The surface that the binder covered combined one face of a helix with the edge of a neighbouring strand. It was a mixed surface, with arginines and a glutamate set among leucine, tyrosine and phenylalanine side chains. The target was a NIPSNAP family containing protein from Streptomyces, possibly a single domain of it, and the binder was a nanobody. All structures here were computed, and every change in binding is a prediction, not a measurement.

Target sequence: MITCVVEYTIDAAKIDAFERFAERWMTLVEEHGGTHHGYFLPAEGASDKALALFSFPSLAAYERYRELFGRHPDFVAADRIRDDSGCVLRYERTFMRPLLPRRD
Starting nanobody sequence: EVQLQASGGGLVQPGGSLRLSCAASGITFSNTMFSWYRQAPGKQREVVATITQSGSTAYQDSVEGRFTISRDMAKNTVYLQMNSLKPEDTAVYFCNALDESGRYPDYWGQGTQVTVSS

Backbone model:
Amino acid sequence: MITCVVEYTIDAAKIDAFERFAERWMTLVEEHGGTHHGYFLPAEGASDKALALFSFPSLAAYERYRELFGRHPDFVAADRIRDDSGCVLRYERTFMRPLLPRRD
Amino acid sequence: EVQLQASGGGLVQPGGSLRLSCAASGITFSNTMFSWYRQAPGKQREVVATITQSGSTAYQDSVEGRFTISRDMAKNTVYLQMNSLKPEDTAVYFCNALDESGRYPDYWGQGTQVTVSS
Repeated sequence: MITCVVEYTIDAAKIDAFERFAERWMTLVEEHGGTHHGYFLPAEGASDKALALFSFPSLAAYERYRELFGRHPDFVAADRIRDDSGCVLRYERTFMRPLLPRRD
Repeated sequence: EVQLQASGGGLVQPGGSLRLSCAASGITFSNTMFSWYRQAPGKQREVVATITQSGSTAYQDSVEGRFTISRDMAKNTVYLQMNSLKPEDTAVYFCNALDESGRYPDYWGQGTQVTVSS
């Protein structure tokens, strides 16, 4: 299992558009083989930083999801929210190994 | 225009090593996630290794510990160091770039043949 951590630098004046983008993207990840752990938005501290965390069972599963970028209509529509508003100024992706609480 | 040029393939004996290179132009290298794929005859293309903008890496289980993806930001080049090669690694290897700005689809280079046989 791999966890993707996305660090965003956002335009704080456009937080409402970022939230709409994030809501669409959480659904897309869940629909296409991933588990989304949520978006984490500015509260105290830097006003322009956000995080998203989601996991896939393997790199191969992640790549099947990534193949839809720029092609699948729902992904294109979600990207249009970001592009038309300019709410995301930059983002970086990191793969991490999850260490999660044990649950039954 | 985005261009990816893969090179470094060849014929090697089992247990040998090769280093593949992918030179990239026409993209913002620091904002781009790169992957190596391979395709053996009669099989579907499969992801082998990925390096993100932050430099983090992920590998297919069958190559983890043997293959290393890396990059040189000054040369705009991504590498795949392949050690302990097996006949099962025989394939055409492709580099792939995804610019996560969302303005472009992913990009594919031409492949380079790797053959592992005695």

Residues are numbered sequentially along each chain, not by an antibody scheme. In the starting model, binder CDR2 lay along the target strand: Thr52 and Ser54 hydrogen-bonded to the backbone of target Arg93, Ser56 to the backbone of target Phe95, and Thr50 and Ala58 packed against target Leu59 and Phe95. Framework residues Tyr37 and Val47 met the helix at target Glu63, where Tyr37 also hydrogen-bonded to target Arg66. In CDR3, Glu100 formed a salt bridge with target Arg93, while Asn96 and Leu98 met target Arg66. This design was the first baseline. Each variant was built on the baseline of its moment.

### Variant 1: serine 54 to leucine

This CDR2 mutation was predicted to bind worse, so the baseline stayed. Ser54 had hydrogen-bonded to the backbone of target Arg93 and to target Thr94. Leu54 could not be placed reliably, so its own contacts are unknown. A likely reason is that leucine's side chain cannot form hydrogen bonds.

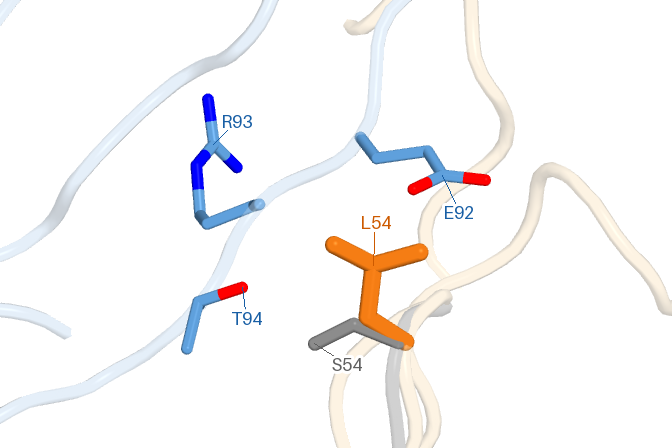
Serine 54 to leucine, with the old side chain in gray, the new one in orange laid onto the earlier pose, and target Glu92, Arg93 and Thr94 in blue. Here and below, any dashes link polar atoms that lie close in one sampled model; a bond that most other predictions lack is treated as absent in the text.

### Variant 2: threonine 52 to serine and serine 56 to glycine

With both CDR2 mutations, predicted binding was about the same, and the baseline was kept. Ser52 retained the hydrogen bond to the backbone of target Arg93 and the packing on target Phe95, but no longer packed on Arg93 itself. Gly56 lost the serine's hydrogen bond to the backbone of Phe95 and only grazed target Thr94 and Phe95. The lost contacts may have contributed little, though the pair does not show what either mutation did alone.

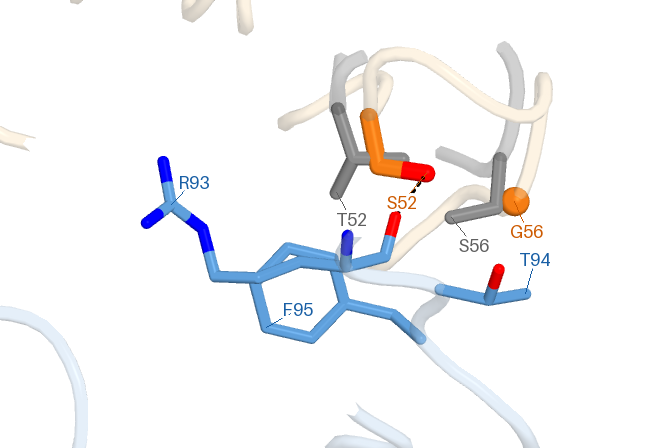
Threonine 52 to serine and serine 56 to glycine, beside target Arg93, Thr94 and Phe95.

### Variant 3: alanine 58 to threonine and glutamate 100 to methionine

The variant was predicted to bind worse, and the baseline was unchanged. In CDR2, Ala58 had packed on target Leu59 and Phe95; in CDR3, Glu100 had packed on target Tyr91 and paired its charge with target Arg93. Neither new side chain had a dependable position in the model. Methionine is uncharged and could not keep the salt bridge, which may have mattered, but the two mutations were not separated here.

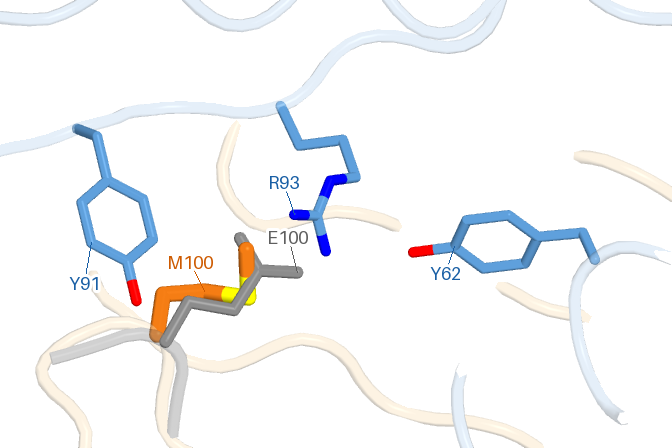
Glutamate 100 to methionine, laid onto the earlier pose, with target Tyr62, Tyr91 and Arg93.

### Variant 4: serine 56 to asparagine and tyrosine 59 to asparagine

Predicted binding was worse for this CDR2 pair, which left the baseline in place. Ser56 had packed on target Thr94 and hydrogen-bonded to the backbone of target Phe95, whereas Tyr59 had only brushed target Leu59. The new contacts could not be read with any certainty. Asparagine is bulkier than serine and may have fitted less easily at position 56, but the loss of the tyrosine could equally have contributed.

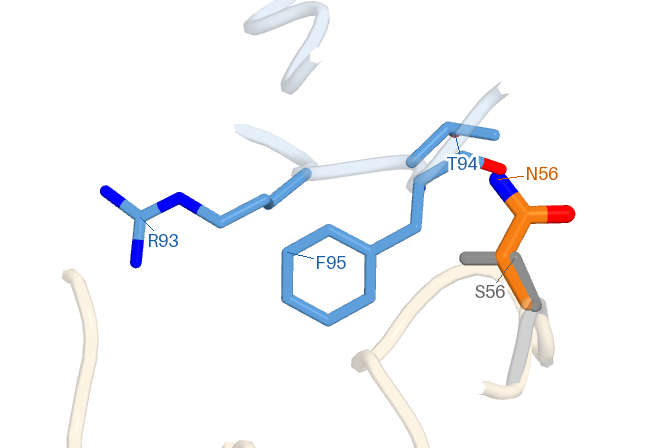
Serine 56 to asparagine, laid onto the earlier pose, with target Arg93, Thr94 and Phe95.

### Variant 5: serine 56 to lysine

Tested alone, this mutation was predicted to bind worse, and the baseline held. It replaced the same small CDR2 side chain beside target Thr94 and Phe95 with a long, positively charged one. The model did not settle on a position for Lys56. Size and charge are both plausible causes, and this single mutation cannot tell them apart.

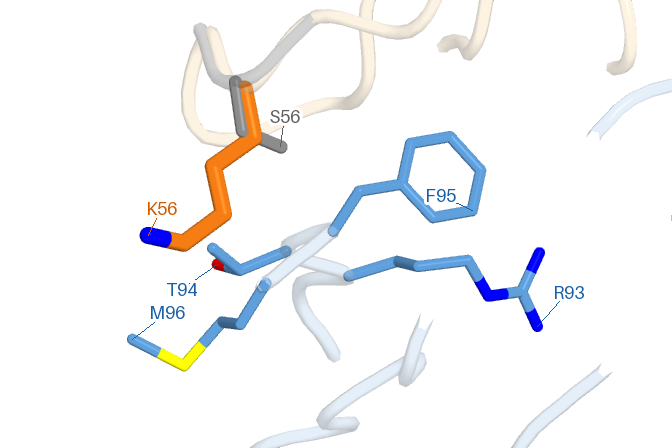
Serine 56 to lysine, laid onto the earlier pose, with target Arg93, Thr94, Phe95 and Met96.

### Variant 6: alanine 58 to serine

The variant was predicted to bind worse, and the baseline did not change. Ala58, in CDR2, packed its small nonpolar side chain on target Leu59 and Phe95. Serine is nearly as small but adds a hydroxyl group, and its placement was uncertain. The inference is that a polar group was poorly suited to these two nonpolar neighbours.

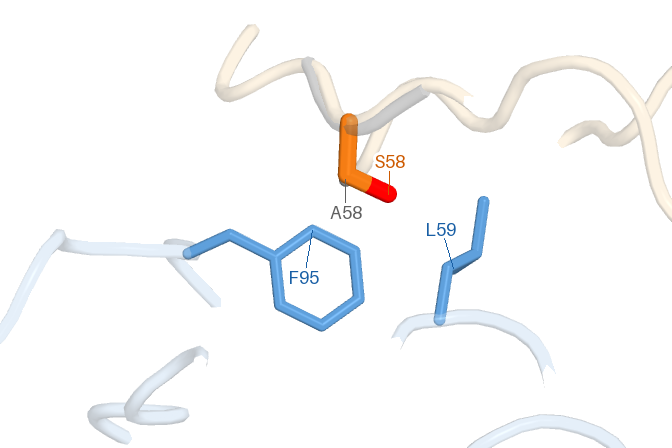
Alanine 58 to serine, laid onto the earlier pose, with target Leu59 and Phe95.

### Variant 7: threonine 52 to arginine

This CDR2 mutation was predicted to bind worse, so the baseline was retained. Thr52 had hydrogen-bonded to the backbone of target Arg93 and packed on both Arg93 and target Phe95. No trustworthy contacts were available for Arg52. It brought a large, positive side chain to a site next to a target arginine, so repulsion between like charges is a reasonable suspicion.

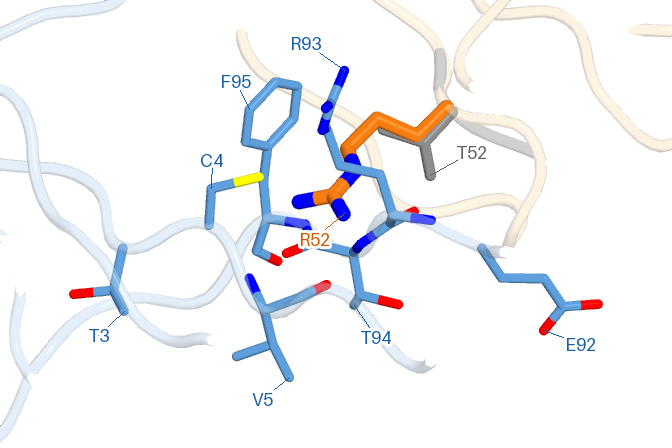
Threonine 52 to arginine, laid onto the earlier pose, with nearby target residues including Glu92, Arg93, Thr94 and Phe95.

### Variant 8: serine 35 to valine

Predicted binding was worse, and the baseline remained. Ser35, in CDR1, had touched target Glu63 and Arg66 only lightly. The position of Val35 was not well defined. Valine replaces a polar hydroxyl with a purely nonpolar side chain, which probably suited these two charged target residues less well.

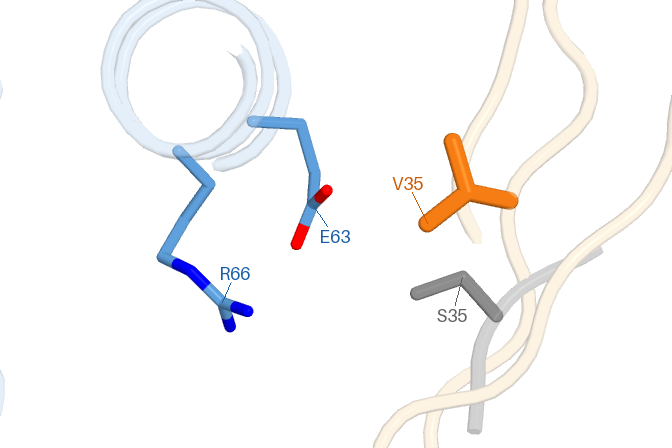
Serine 35 to valine, near target Glu63 and Arg66.

### Variant 9: leucine 98 to phenylalanine

This CDR3 mutation was predicted to bind better, and the variant became the baseline. Leu98 had packed on target Arg66 alone; Phe98 packed on Arg66 and also on target Phe69. Elsewhere, Tyr37 stopped packing on target Glu63, and Ser54 lost its hydrogen bond to target Thr94. The larger aromatic surface probably more than made up for those losses.

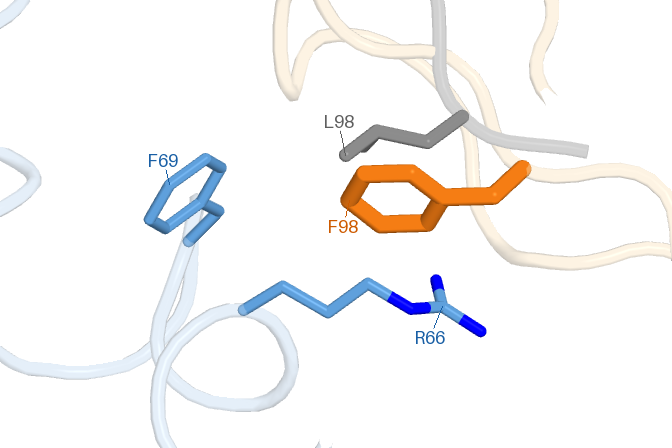
Leucine 98 to phenylalanine, with target Arg66 and Phe69.

### Variant 10: serine 54 to histidine and glutamate 100 to tyrosine

The pair was predicted to bind far worse, and the baseline was not replaced. Ser54 had hydrogen-bonded to the backbone of target Arg93. Glu100 had packed on target Tyr91, hydrogen-bonded to it through its own backbone, and formed the salt bridge with Arg93. Neither replacement was modelled clearly enough to read its contacts. Tyrosine lacks the negative charge that had faced Arg93, a probable part of the cost, but the share owed to His54 is unknown.

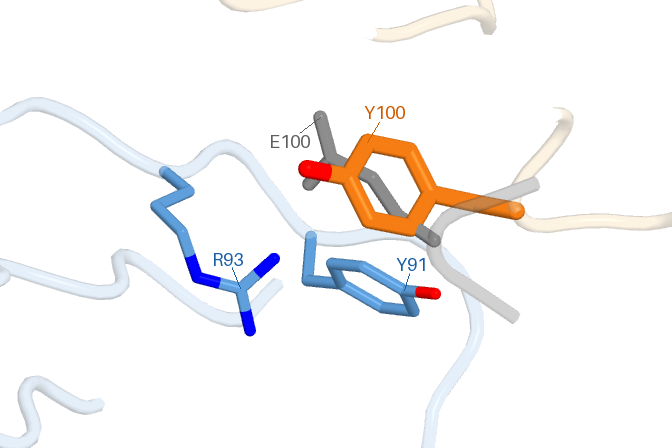
Glutamate 100 to tyrosine, laid onto the earlier pose, with target Tyr91 and Arg93.

### Variant 11: methionine 33 to glutamate and serine 101 to methionine

This pair was predicted to bind far better, and it set a new baseline. In CDR1, Met33 had packed on target Tyr62; Glu33 kept that packing, added a hydrogen bond to Tyr62, and formed salt bridges with target Arg66 and Arg93. In CDR3, Ser101 gave up backbone hydrogen bonds to target Arg82 and Tyr91, while Met101 packed on Arg82, Val88 and Tyr91. Ser35, Tyr37 and Gln53 also gained contacts, whereas Asp106 lost a salt bridge with Arg66. A negative charge near two arginines offers a simple rationale, but the credit cannot be divided between the mutations.

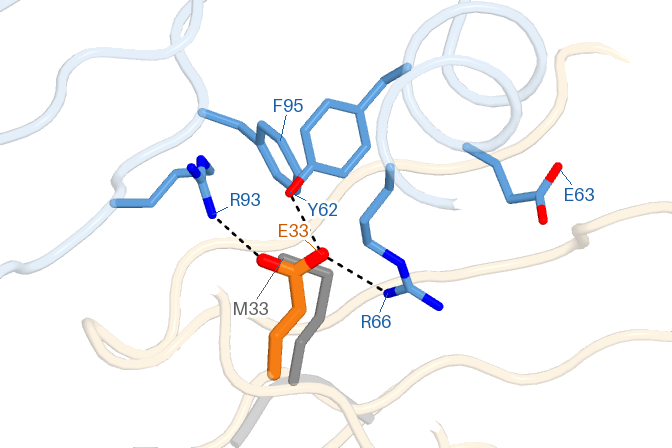
Methionine 33 to glutamate, with target Tyr62, Glu63, Arg66, Arg93 and Phe95.

### Variant 12: glutamate 100 to lysine

The variant was predicted to bind far worse, and the baseline stood. Lys100 kept the packing on target Phe69 and Tyr91 and the backbone hydrogen bond to Tyr91. What changed was the charge: the salt bridge with target Arg93 gave way to two positive groups close together. Because the other contacts survived, charge reversal is the likeliest cause.

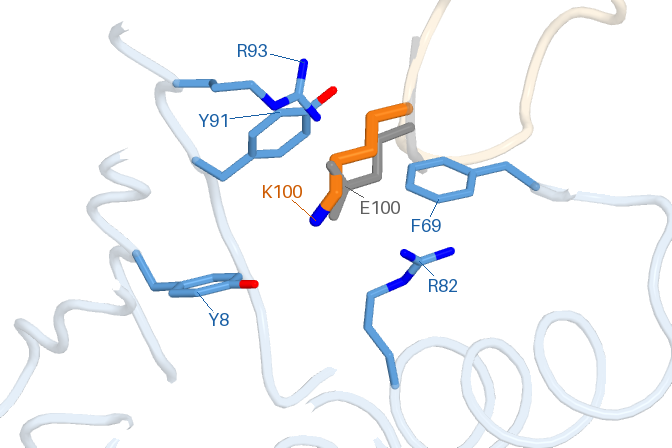
Glutamate 100 to lysine, with target Tyr8, Phe69, Arg82, Tyr91 and Arg93.

### Variant 13: alanine 58 to threonine

Now tested alone, this mutation was predicted to bind worse, and the baseline was kept. Thr58 still packed on target Leu59 and Phe95, but nearby Thr50 no longer packed on Leu59. As with serine, the added hydroxyl may have been unwelcome beside nonpolar side chains.

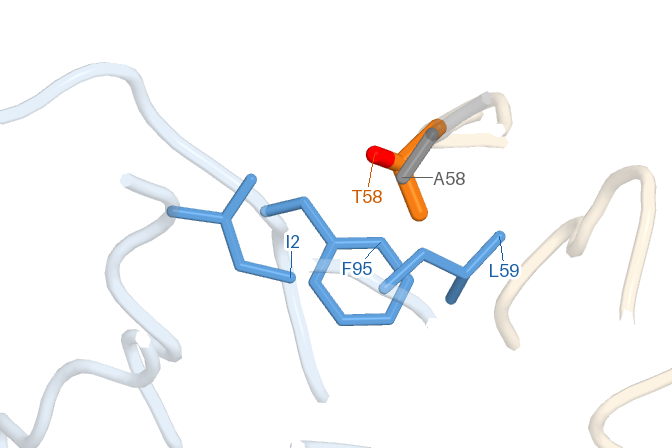
Alanine 58 to threonine, with target Ile2, Leu59 and Phe95.

### Variant 14: phenylalanine 98 to tyrosine

Predicted binding was far worse, and the baseline was unaffected. Tyr98 packed on target Arg66 and Phe69 just as Phe98 had, so the listed contacts do not explain the size of the drop. The only chemical difference is one hydroxyl group, which may have been poorly accommodated.

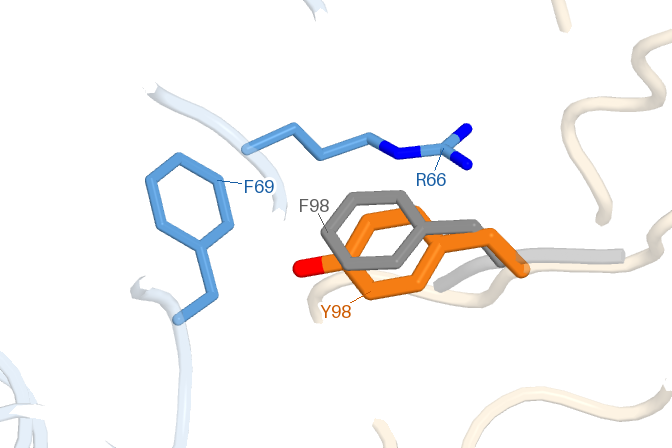
Phenylalanine 98 to tyrosine, with target Arg66 and Phe69.

### Variant 15: aspartate 106 to asparagine

This CDR3 mutation was predicted to bind better, and the variant became the baseline. Asp106 had formed a salt bridge with target Arg71; Asn106 lost it and made only slight contact with target Arg66. The contacts alone would suggest the opposite result, so the reason remains open.

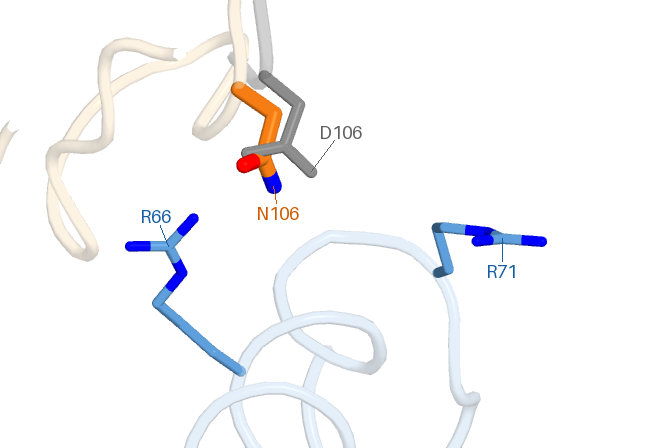
Aspartate 106 to asparagine, with target Arg66 and Arg71.

### Variant 16: alanine 58 to phenylalanine and asparagine 106 to glycine

The pair was predicted to bind far worse, leaving the baseline as it was. Phe58 packed more widely than Ala58, reaching target Tyr62, Glu63 and Arg66 as well as Leu59 and Phe95, while Gly106 made no steady contact. The whole binder shifted: Glu33 lost its contacts with Tyr62, and Tyr37 lost its hydrogen bond to Glu63. The bulky ring may have forced this shift, though the pair leaves that unproven.

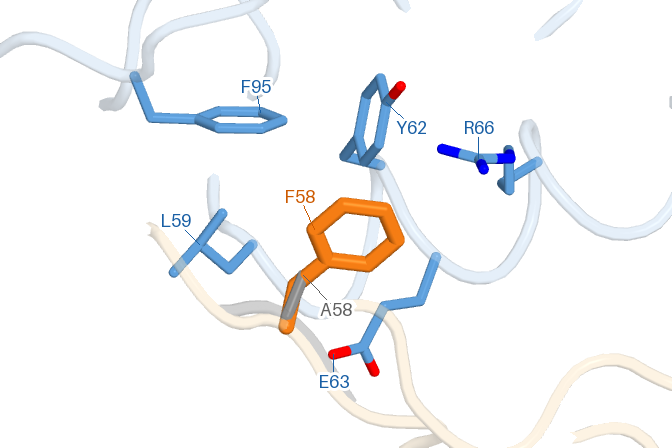
Alanine 58 to phenylalanine, with the old binder laid onto the new pose and target Leu59, Tyr62, Glu63, Arg66 and Phe95 shown.

### The final design and what the target wants

The best design was the baseline reached with asparagine at position 106. It carried Glu33, Phe98, Met101 and Asn106, and was predicted to bind far better than the starting nanobody.

Final nanobody sequence: EVQLQASGGGLVQPGGSLRLSCAASGITFSNTEFSWYRQAPGKQREVVATITQSGSTAYQDSVEGRFTISRDMAKNTVYLQMNSLKPEDTAVYFCNAFDEMGRYPNYWGQGTQVTVSS

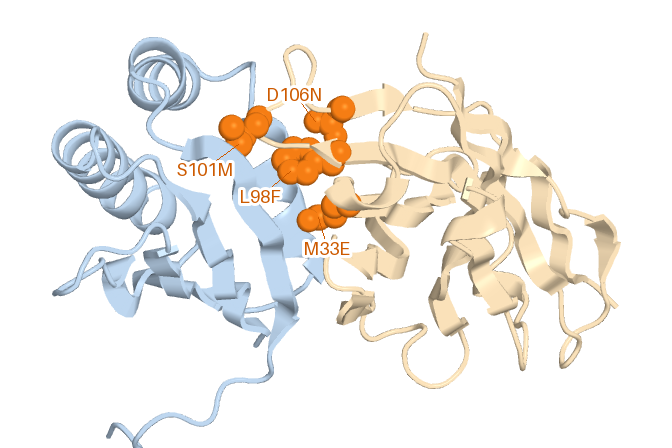
The whole final complex, with the target in pale blue, the binder in pale orange, and the side chains that differ from the start as orange spheres.

The predictions favor negative charge facing the target's arginines. Glu100 beside Arg93 is the best supported case: lysine alone was far worse, and methionine and tyrosine were each part of a losing pair. Glu33, near Arg66 and Arg93, arrived in a strongly favored pair with Met101, so their separate value is unresolved. Negative charge was not favored everywhere, since Asn106 outdid aspartate.

Position 98 favored phenylalanine, a nonpolar aromatic, over both leucine and tyrosine against Arg66 and Phe69. Position 58 favored small, nonpolar alanine beside Leu59 and Phe95; serine and threonine were worse, and phenylalanine failed in a pair.

Along the strand, small polar side chains served best. Ser54 was favored over leucine, and position 52 tolerated serine, in a pair, but not arginine. Position 56 favored serine over lysine, while glycine was tolerated in a pair. Ser35 was preferred to valine near Glu63 and Arg66. The main things to avoid are positive charge near Arg93, added hydroxyls at positions 58 and 98, and bulk along the strand.